A glutamate on a β-strand, with both backbone and charged side chain open to a partner, sits at the heart of this site on a bacterial radical SAM protein. Around it lie a hydrophobic patch, several basic residues and an aromatic loop. All structures and binding effects described here come from computation rather than experiment.

Target sequence: MLFRGDPSPQLPFAIKASEEALKNKKNKILRICWETNGLMNKNMLKKVVELSLISGGCIKFDLKAWNENLHIALTGMSNKKILENFAFVSQYIKNRPEVPLLIASTLLVPGYIDEKEIESIAKFIANLDPEIPYRLLAFYPHFYMRDLPLTSKNLAYRCYEIAKKVGLKRVSIGNVHLLN

Starting minibinder, 94 residues: GEFDMAALPNPDGVVIFFLGDDEPEDVDPEDLMVKAEEVISKKERELTERFQEVEDEAAENGYDEDTERKLEEIAEEYLAMSVMVFKLTKEDFQ

In silico complex, binder last:
Amino acid sequence: MLFRGDPSPQLPFAIKASEEALKNKKNKILRICWETNGLMNKNMLKKVVELSLISGGCIKFDLKAWNENLHIALTGMSNKKILENFAFVSQYIKNRPEVPLLIASTLLVPGYIDEKEIESIAKFIANLDPEIPYRLLAFYPHFYMRDLPLTSKNLAYRCYEIAKKVGLKRVSIGNVHLLN
Amino acid sequence: GEFDMAALPNPDGVVIFFLGDDEPEDVDPEDLMVKAEEVISKKERELTERFQEVEDEAAENGYDEDTERKLEEIAEEYLAMSVMVFKLTKEDFQ
Repeated sequence: MLFRGDPSPQLPFAIKASEEALKNKKNKILRICWETNGLMNKNMLKKVVELSLISGGCIKFDLKAWNENLHIALTGMSNKKILENFAFVSQYIKNRPEVPLLIASTLLVPGYIDEKEIESIAKFIANLDPEIPYRLLAFYPHFYMRDLPLTSKNLAYRCYEIAKKVGLKRVSIGNVHLLN
Repeated sequence: GEFDMAALPNPDGVVIFFLGDDEPEDVDPEDLMVKAEEVISKKERELTERFQEVEDEAAENGYDEDTERKLEEIAEEYLAMSVMVFKLTKEDFQ
């Protein structure tokens, strides 16, 4: 599948768009929120943190796997920088404690992400701050993964209980209508 | 079956703007992200289904310029989801 060579919406462009939106918002309330794979370079990550803090927004990291080899198998990339960037952002939570700055999510890919993976991710998050919201997402097979089943209800709820048991205070399950 | 997960869309970052006229400043952005998640998930599902239909038709009838145009349209819709704007109403905070 070929995409257009047009440079819209890439991270530098999204940051510039955010800065212009804040400048031009007048009396409206604007919250700038992000979904990220966590691989931003540090300079851009600092800008994203700043924009999120001042606007009342948040940054949601896709933490796809704990085991590095599994993460490479799932994404082609190591998770080491992602975990470092996640921990970096967590240091800013206290700067605006009223509402969450940092949110984590994990896609429950059947056959790849199990209870042990979720326990490890949840422990990492809880060690940084147990108030960080953690959202478990039901899997929908698409593109190159269309042969996989939907996430089972039993797996999703067992992972939810494990995340709560390790100490996380804000755990939820998303896309529940996709559970099988 | 072995599965190559490296082909999943996995962008460095996408921005979601939430705009409102007279919203409380202490609105929890996680709640806003949850509301957006359902809309985003539904759109991704629609695009995936359209992609699958085009691929199935092409596998049966052959790839041509019409197939390529349809795939490009789907890809453009996916790319457009990298910067999204949600306009909020008072009902969104009840």

Each mutant is built on and compared with the baseline, the best design so far. Its mutations carry forward only if it becomes the new baseline.

With L19I and E37M, predicted binding is weaker. The binder's strand residue 19 still touches target Leu30 and adds Lys28, but the methionine in the first helix cannot keep the salt bridge to target Arg135. That loss is a plausible cause, alongside lost backbone hydrogen bonds to target Asn37.

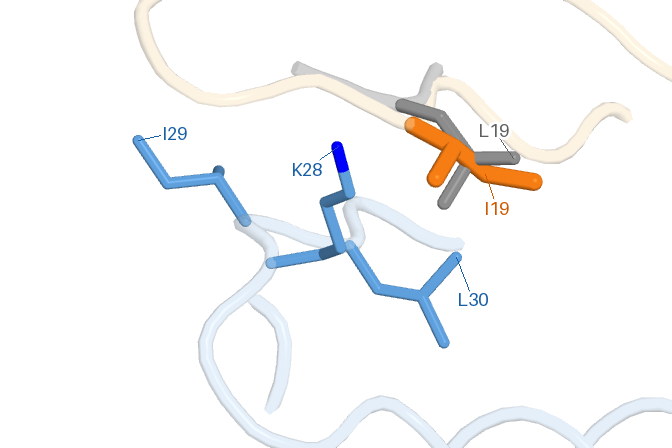
L19I is shown near target Lys28, Ile29 and Leu30, with the old side chain gray, the new one orange and target residues blue. Each close-up shows one of several predicted models, with close polar atoms joined by dashes; the text counts only contacts that most of the models share.

V15R with E23I makes predicted binding far weaker. Binder Val15 lies against target Ala14 and Trp34, whereas the arginine leaves this hydrophobic patch to pair with target Glu35. Binder loop residue 23 also lets go of target Ile29. The new salt bridge apparently cannot repay the lost packing.

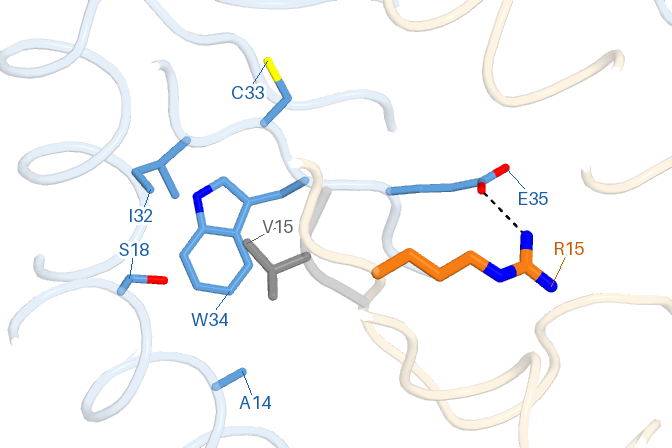
V15R is shown with target Ala14, Trp34 and Glu35.

The P9V and S82Y mutant has weaker predicted binding. Binder residue 9 has no stable target contact in either form, while residue 82, on the second helix, moves from target Pro9 to Ser8. The binder shifts, perhaps to accommodate the bulky tyrosine, and loses contacts with target Asn37 and Tyr144.

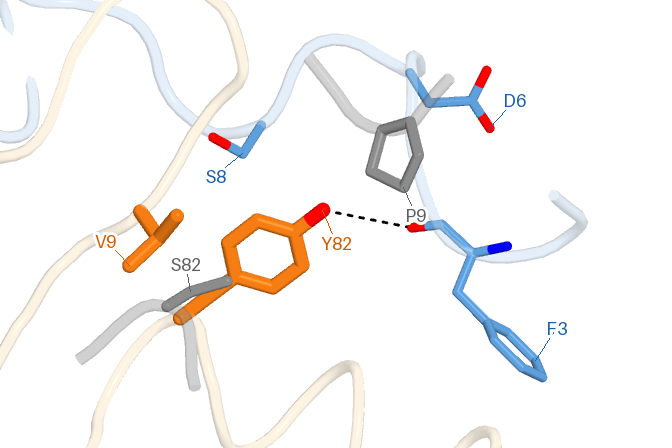
S82Y and P9V appear with target Phe3, Asp6 and Ser8, the old binder superimposed on the new pose.

A6P and R45L leave predicted binding about the same. Binder loop residue 6 trades target Thr75 for Met145, and helix residue 45 gives up target Tyr140, suggesting that neither original contact is essential.

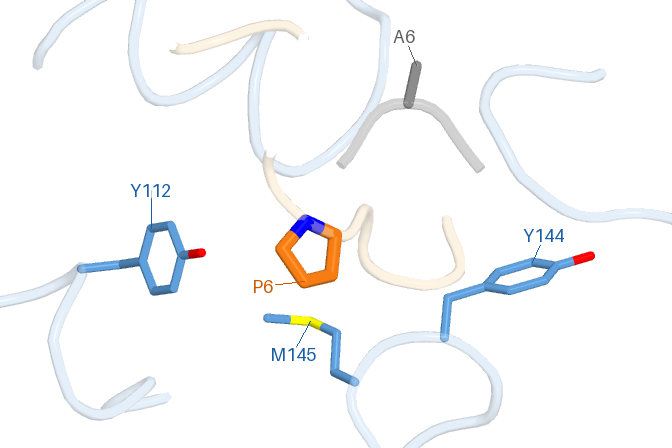
A6P appears with target Tyr112, Tyr144 and Met145, the old binder superimposed on the new pose.

Predicted binding is essentially unchanged by M5W, A6Y, D12Q and F51V. The tryptophan reaches target Phe3 and Arg4, while the tyrosine loses target Thr75. The glutamine exchanges hydrogen bonds with target Thr36 and Asn37 for one to the Leu39 backbone, and the smaller valine keeps target Phe143 but not Met1. Gains and losses may cancel.

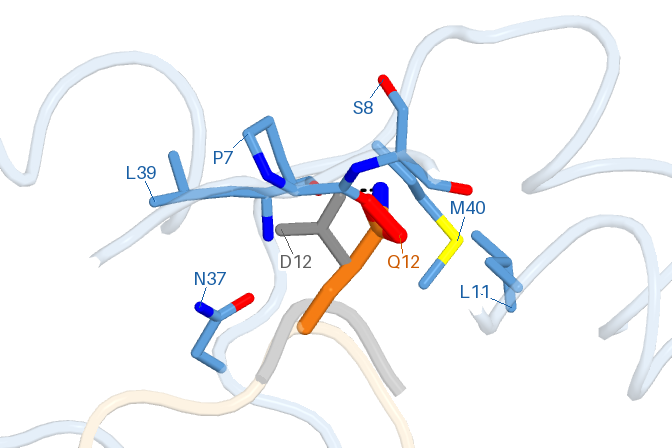
D12Q is shown with target Pro7, Asn37 and Leu39.

Combining P11D with E37Q gives weaker predicted binding. The aspartate adds contacts with target Asn37 as binder Asn10 loses its own. The neutral glutamine hydrogen-bonds to target Lys60 in place of the Arg135 salt bridge, which again suggests that an acid is useful at binder position 37.

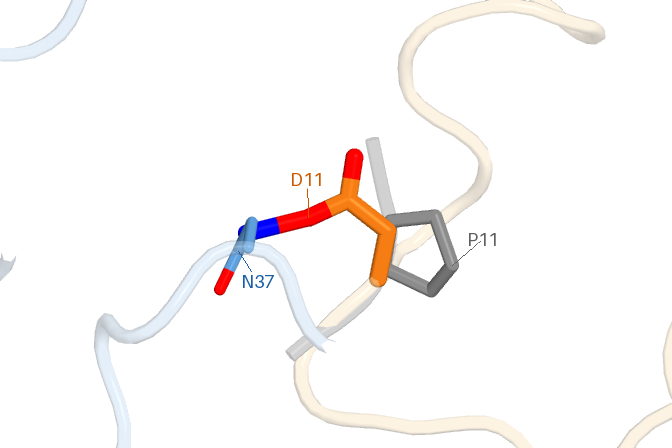
P11D is shown beside target Asn37.

For D12Y with V14Q, predicted binding holds about level. At the start of the binder strand, the tyrosine leaves target Thr36 and Asn37 for the segment around Arg4 and Gly5. Binder residue 14 keeps its bond to target Glu35, a backbone interaction that glutamine can make as well as valine.

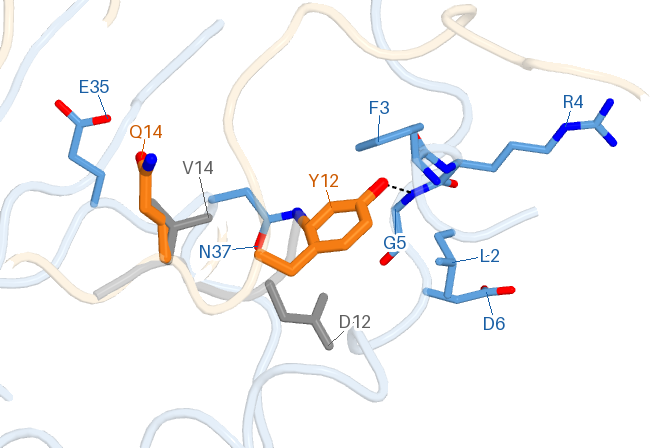
D12Y and V14Q appear with target Arg4, Gly5, Asp6, Glu35 and Asn37.

E37K and S41E yield far weaker predicted binding. The lysine abandons target Arg135 for a salt bridge with Glu35, which brings it close to the like charge of target Lys60. Binder residue 41 loses its glancing contact with target Asn175. Charge reversal at position 37 is the likelier cause, although the mutations are not tested separately.

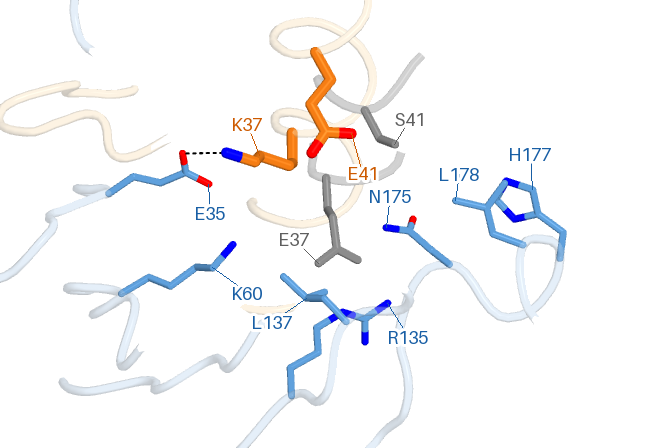
E37K and S41E appear with target Glu35, Lys60, Arg135 and Asn175.

With D12T and F18E, predicted binding is stronger. The threonine hydrogen-bonds to target Thr36 and rests against Leu11, while residue 18 leaves target Arg31 and Cys33 for Leu30 and a salt bridge with Lys28. The binder strand slips by one residue: its Gly13 now pairs with target Glu35, and its Val14 takes over target Ala14 and Trp34. Either mutation could drive this change of register, and both enter the baseline.

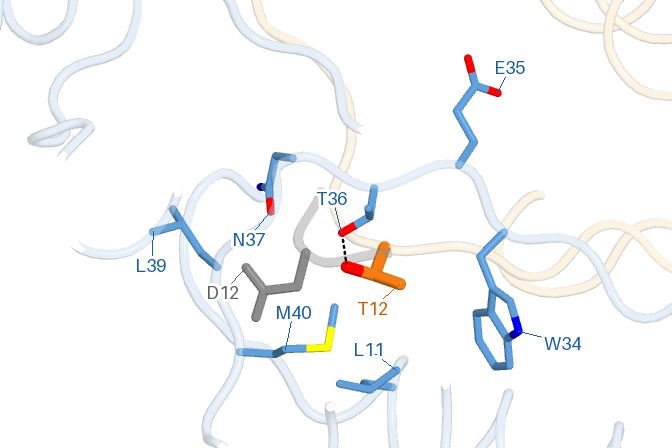
D12T is shown with target Leu11, Thr36 and Asn37.

Predicted binding becomes weaker with F3L and V14M. The leucine, in the binder's opening loop, finds target Tyr112 and Met145, and the methionine extends beyond target Ala14 and Trp34 to Ser18 and Ile32. Elsewhere, binder Val83 loses target Phe13, and binder Asp56 loses its salt bridge to target Arg146. The longer methionine may crowd the patch, but the local contacts alone do not explain the result.

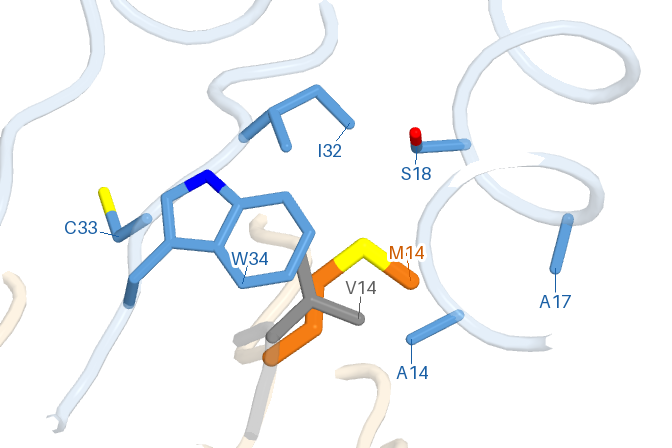
V14M is shown with target Ala14, Ser18, Ile32 and Trp34.

F3Y and L79R make little difference to predicted binding. The tyrosine gains packing against target Phe3 and Tyr144, possibly offset on the second helix, where the arginine only grazes target Gln10, the leucine's former partner.

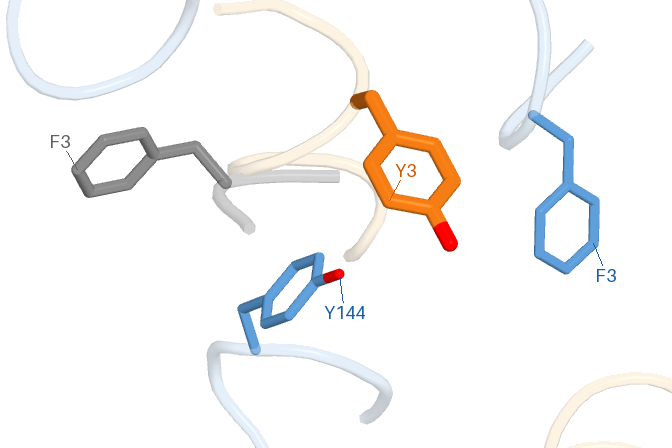
F3Y appears with target Phe3 and Tyr144, the old binder superimposed on the new pose.

The V15L and Q52W mutant shows stronger predicted binding. The leucine retains the backbone bond to target Cys33 and adds packing against Cys33 and Glu35. Where binder Gln52 touches target Phe143 and Arg146, the tryptophan spreads across Pro141, His142 and Arg146 and hydrogen-bonds to the Phe143 backbone. Both larger side chains plausibly cover the surface better, and the pair joins the baseline.

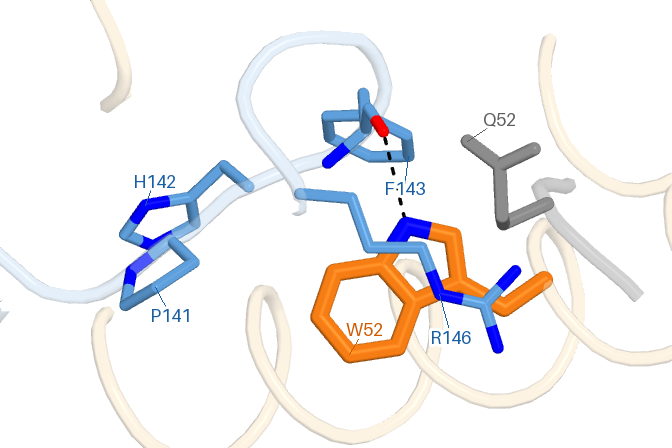
Q52W is shown with target Pro141, His142, Phe143 and Arg146.

Together, E2G, M5F, P11M and E30Y leave predicted binding about where it is. The glycine only brushes the target, the phenylalanine adds target Phe143 to an existing Tyr144 contact, and the methionine preserves the backbone bond to target Asn37. On the first helix, the tyrosine stays against target Ile103 and Pro133 but swaps the Arg170 salt bridge for a hydrogen bond to Ser172, perhaps an even trade.

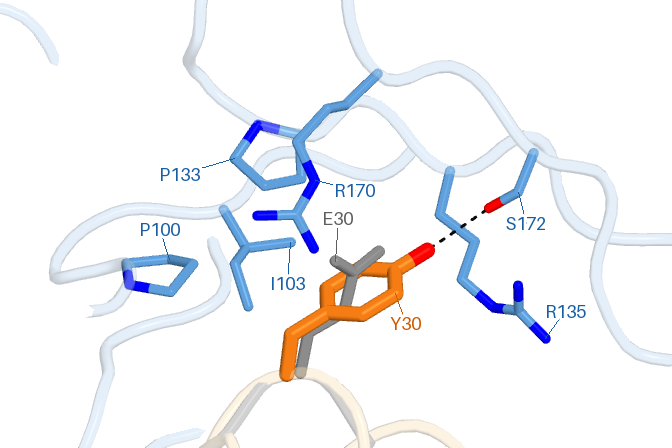
E30Y is shown with target Ile103, Pro133, Arg170 and Ser172.

Together, E2G, M5F, G13R and E30Y make predicted binding stronger. The arginine keeps the backbone pairing with target Glu35 and adds a salt bridge to it. The glycine again makes only light contact, while the phenylalanine and tyrosine repeat their interactions and add, respectively, a backbone bond to target Tyr144 and packing against target Arg135. Binder Leu8 also bonds to the backbone of target Leu74. Comparison with the preceding mutant points to G13R, though retaining binder Pro11 may also matter. All four mutations pass into the baseline.

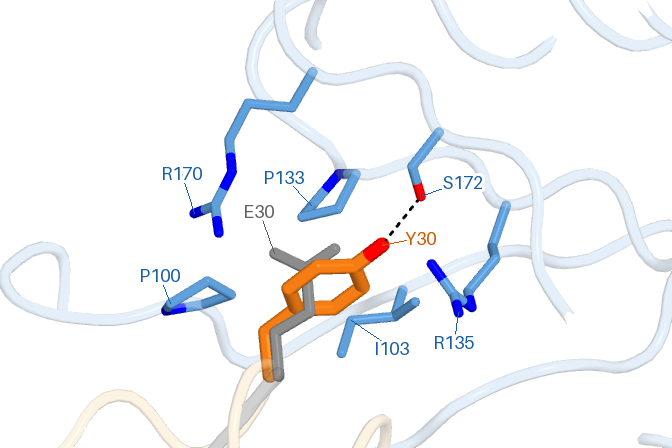
E30Y is shown with target Ile103, Pro133, Arg135 and Ser172.

After N10G and E76R, predicted binding is much the same. The glycine keeps a backbone bond to target Asn37 but loses the asparagine's hydrogen bond to target Lys64, for which the backbone of binder Pro9 may compensate. Binder residue 76 makes no lasting target contact with either charge.

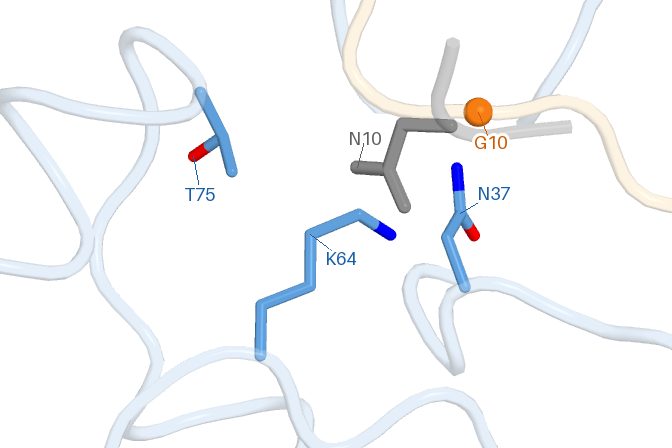
N10G is shown with target Asn37, Lys64 and Thr75.

P11A with D28E brings no clear change in predicted binding. The alanine loses the backbone bond to target Asn37, while the longer acid preserves the contact with target Pro100 and the Arg170 salt bridge, and also reaches Val99. Added packing along the binder strand may balance the losses in its opening loop.

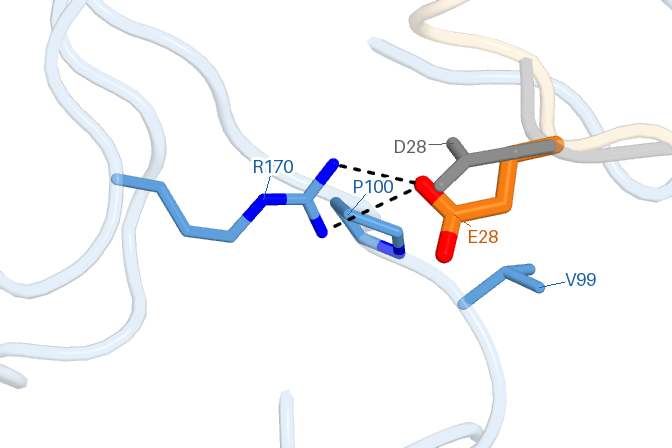
D28E is shown with target Val99, Pro100 and Arg170.

Predicted binding stays comparable with D21F and E72N. Binder loop residue 21 skims target Ile29 instead of Asn27 and Lys28, and helix residue 72 loses a faint contact with target Met1. Both positions appear peripheral.

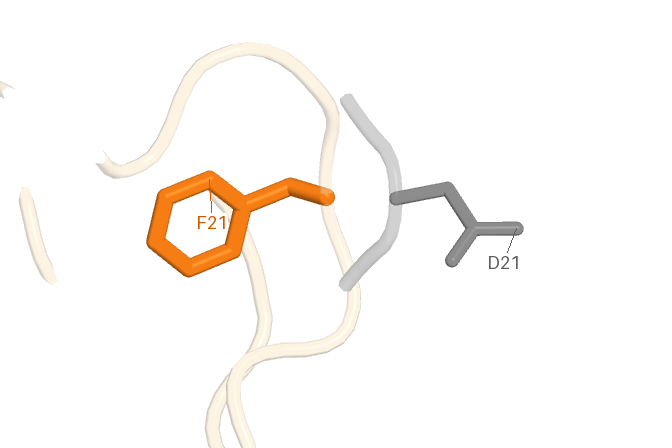
D21F appears with the old binder superimposed on the new pose and no target residue near enough to draw.

The best design overall carries E2G, M5F, D12T, G13R, V15L, F18E, E30Y and Q52W. Its predicted binding is far stronger than that of the start, and its interface is modelled with confidence.

Final sequence: GGFDFAALPNPTRVLIFELGDDEPEDVDPYDLMVKAEEVISKKERELTERFWEVEDEAAENGYDEDTERKLEEIAEEYLAMSVMVFKLTKEDFQ

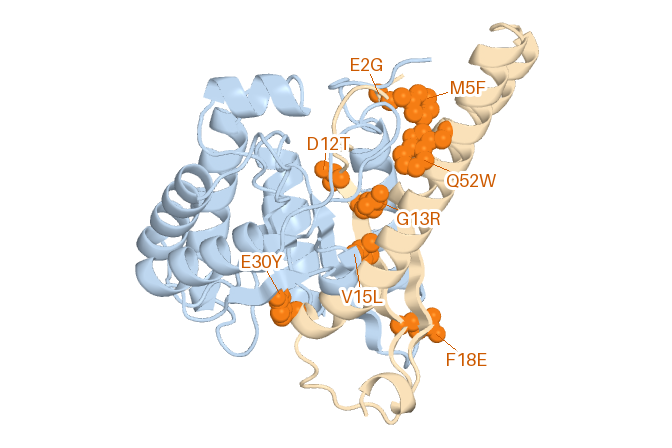
The final complex has the target in pale blue, the binder in pale orange and the side chains that differ from the start as orange spheres.

The predictions favor a binder strand that pairs with the target backbone from Ile29 to Asn37, with side chains suited to its register. In the final register, these are a small hydrogen-bonding residue at binder position 12, arginine at 13 for target Glu35, a compact hydrophobe at 14 for target Ala14 and Trp34, leucine at 15 over target Cys33, and an acid at 18 for target Lys28. Beyond the strand, they favor aromatics at binder positions 5, 51 and 52 against the target loop from Tyr140 to Arg146, packing side chains at binder positions 29, 30 and 33, and acids at 28, 37 and 56 facing target Arg170, Arg135 and Arg146, respectively.

Because the mutations come in groups, these individual preferences remain inferences. Weaker predicted binding accompanies removing or reversing the charge of binder Glu37, replacing the valine that faces target Trp34 with a long or charged residue, and placing a bulky ring at binder position 82, so the predictions favor avoiding those changes.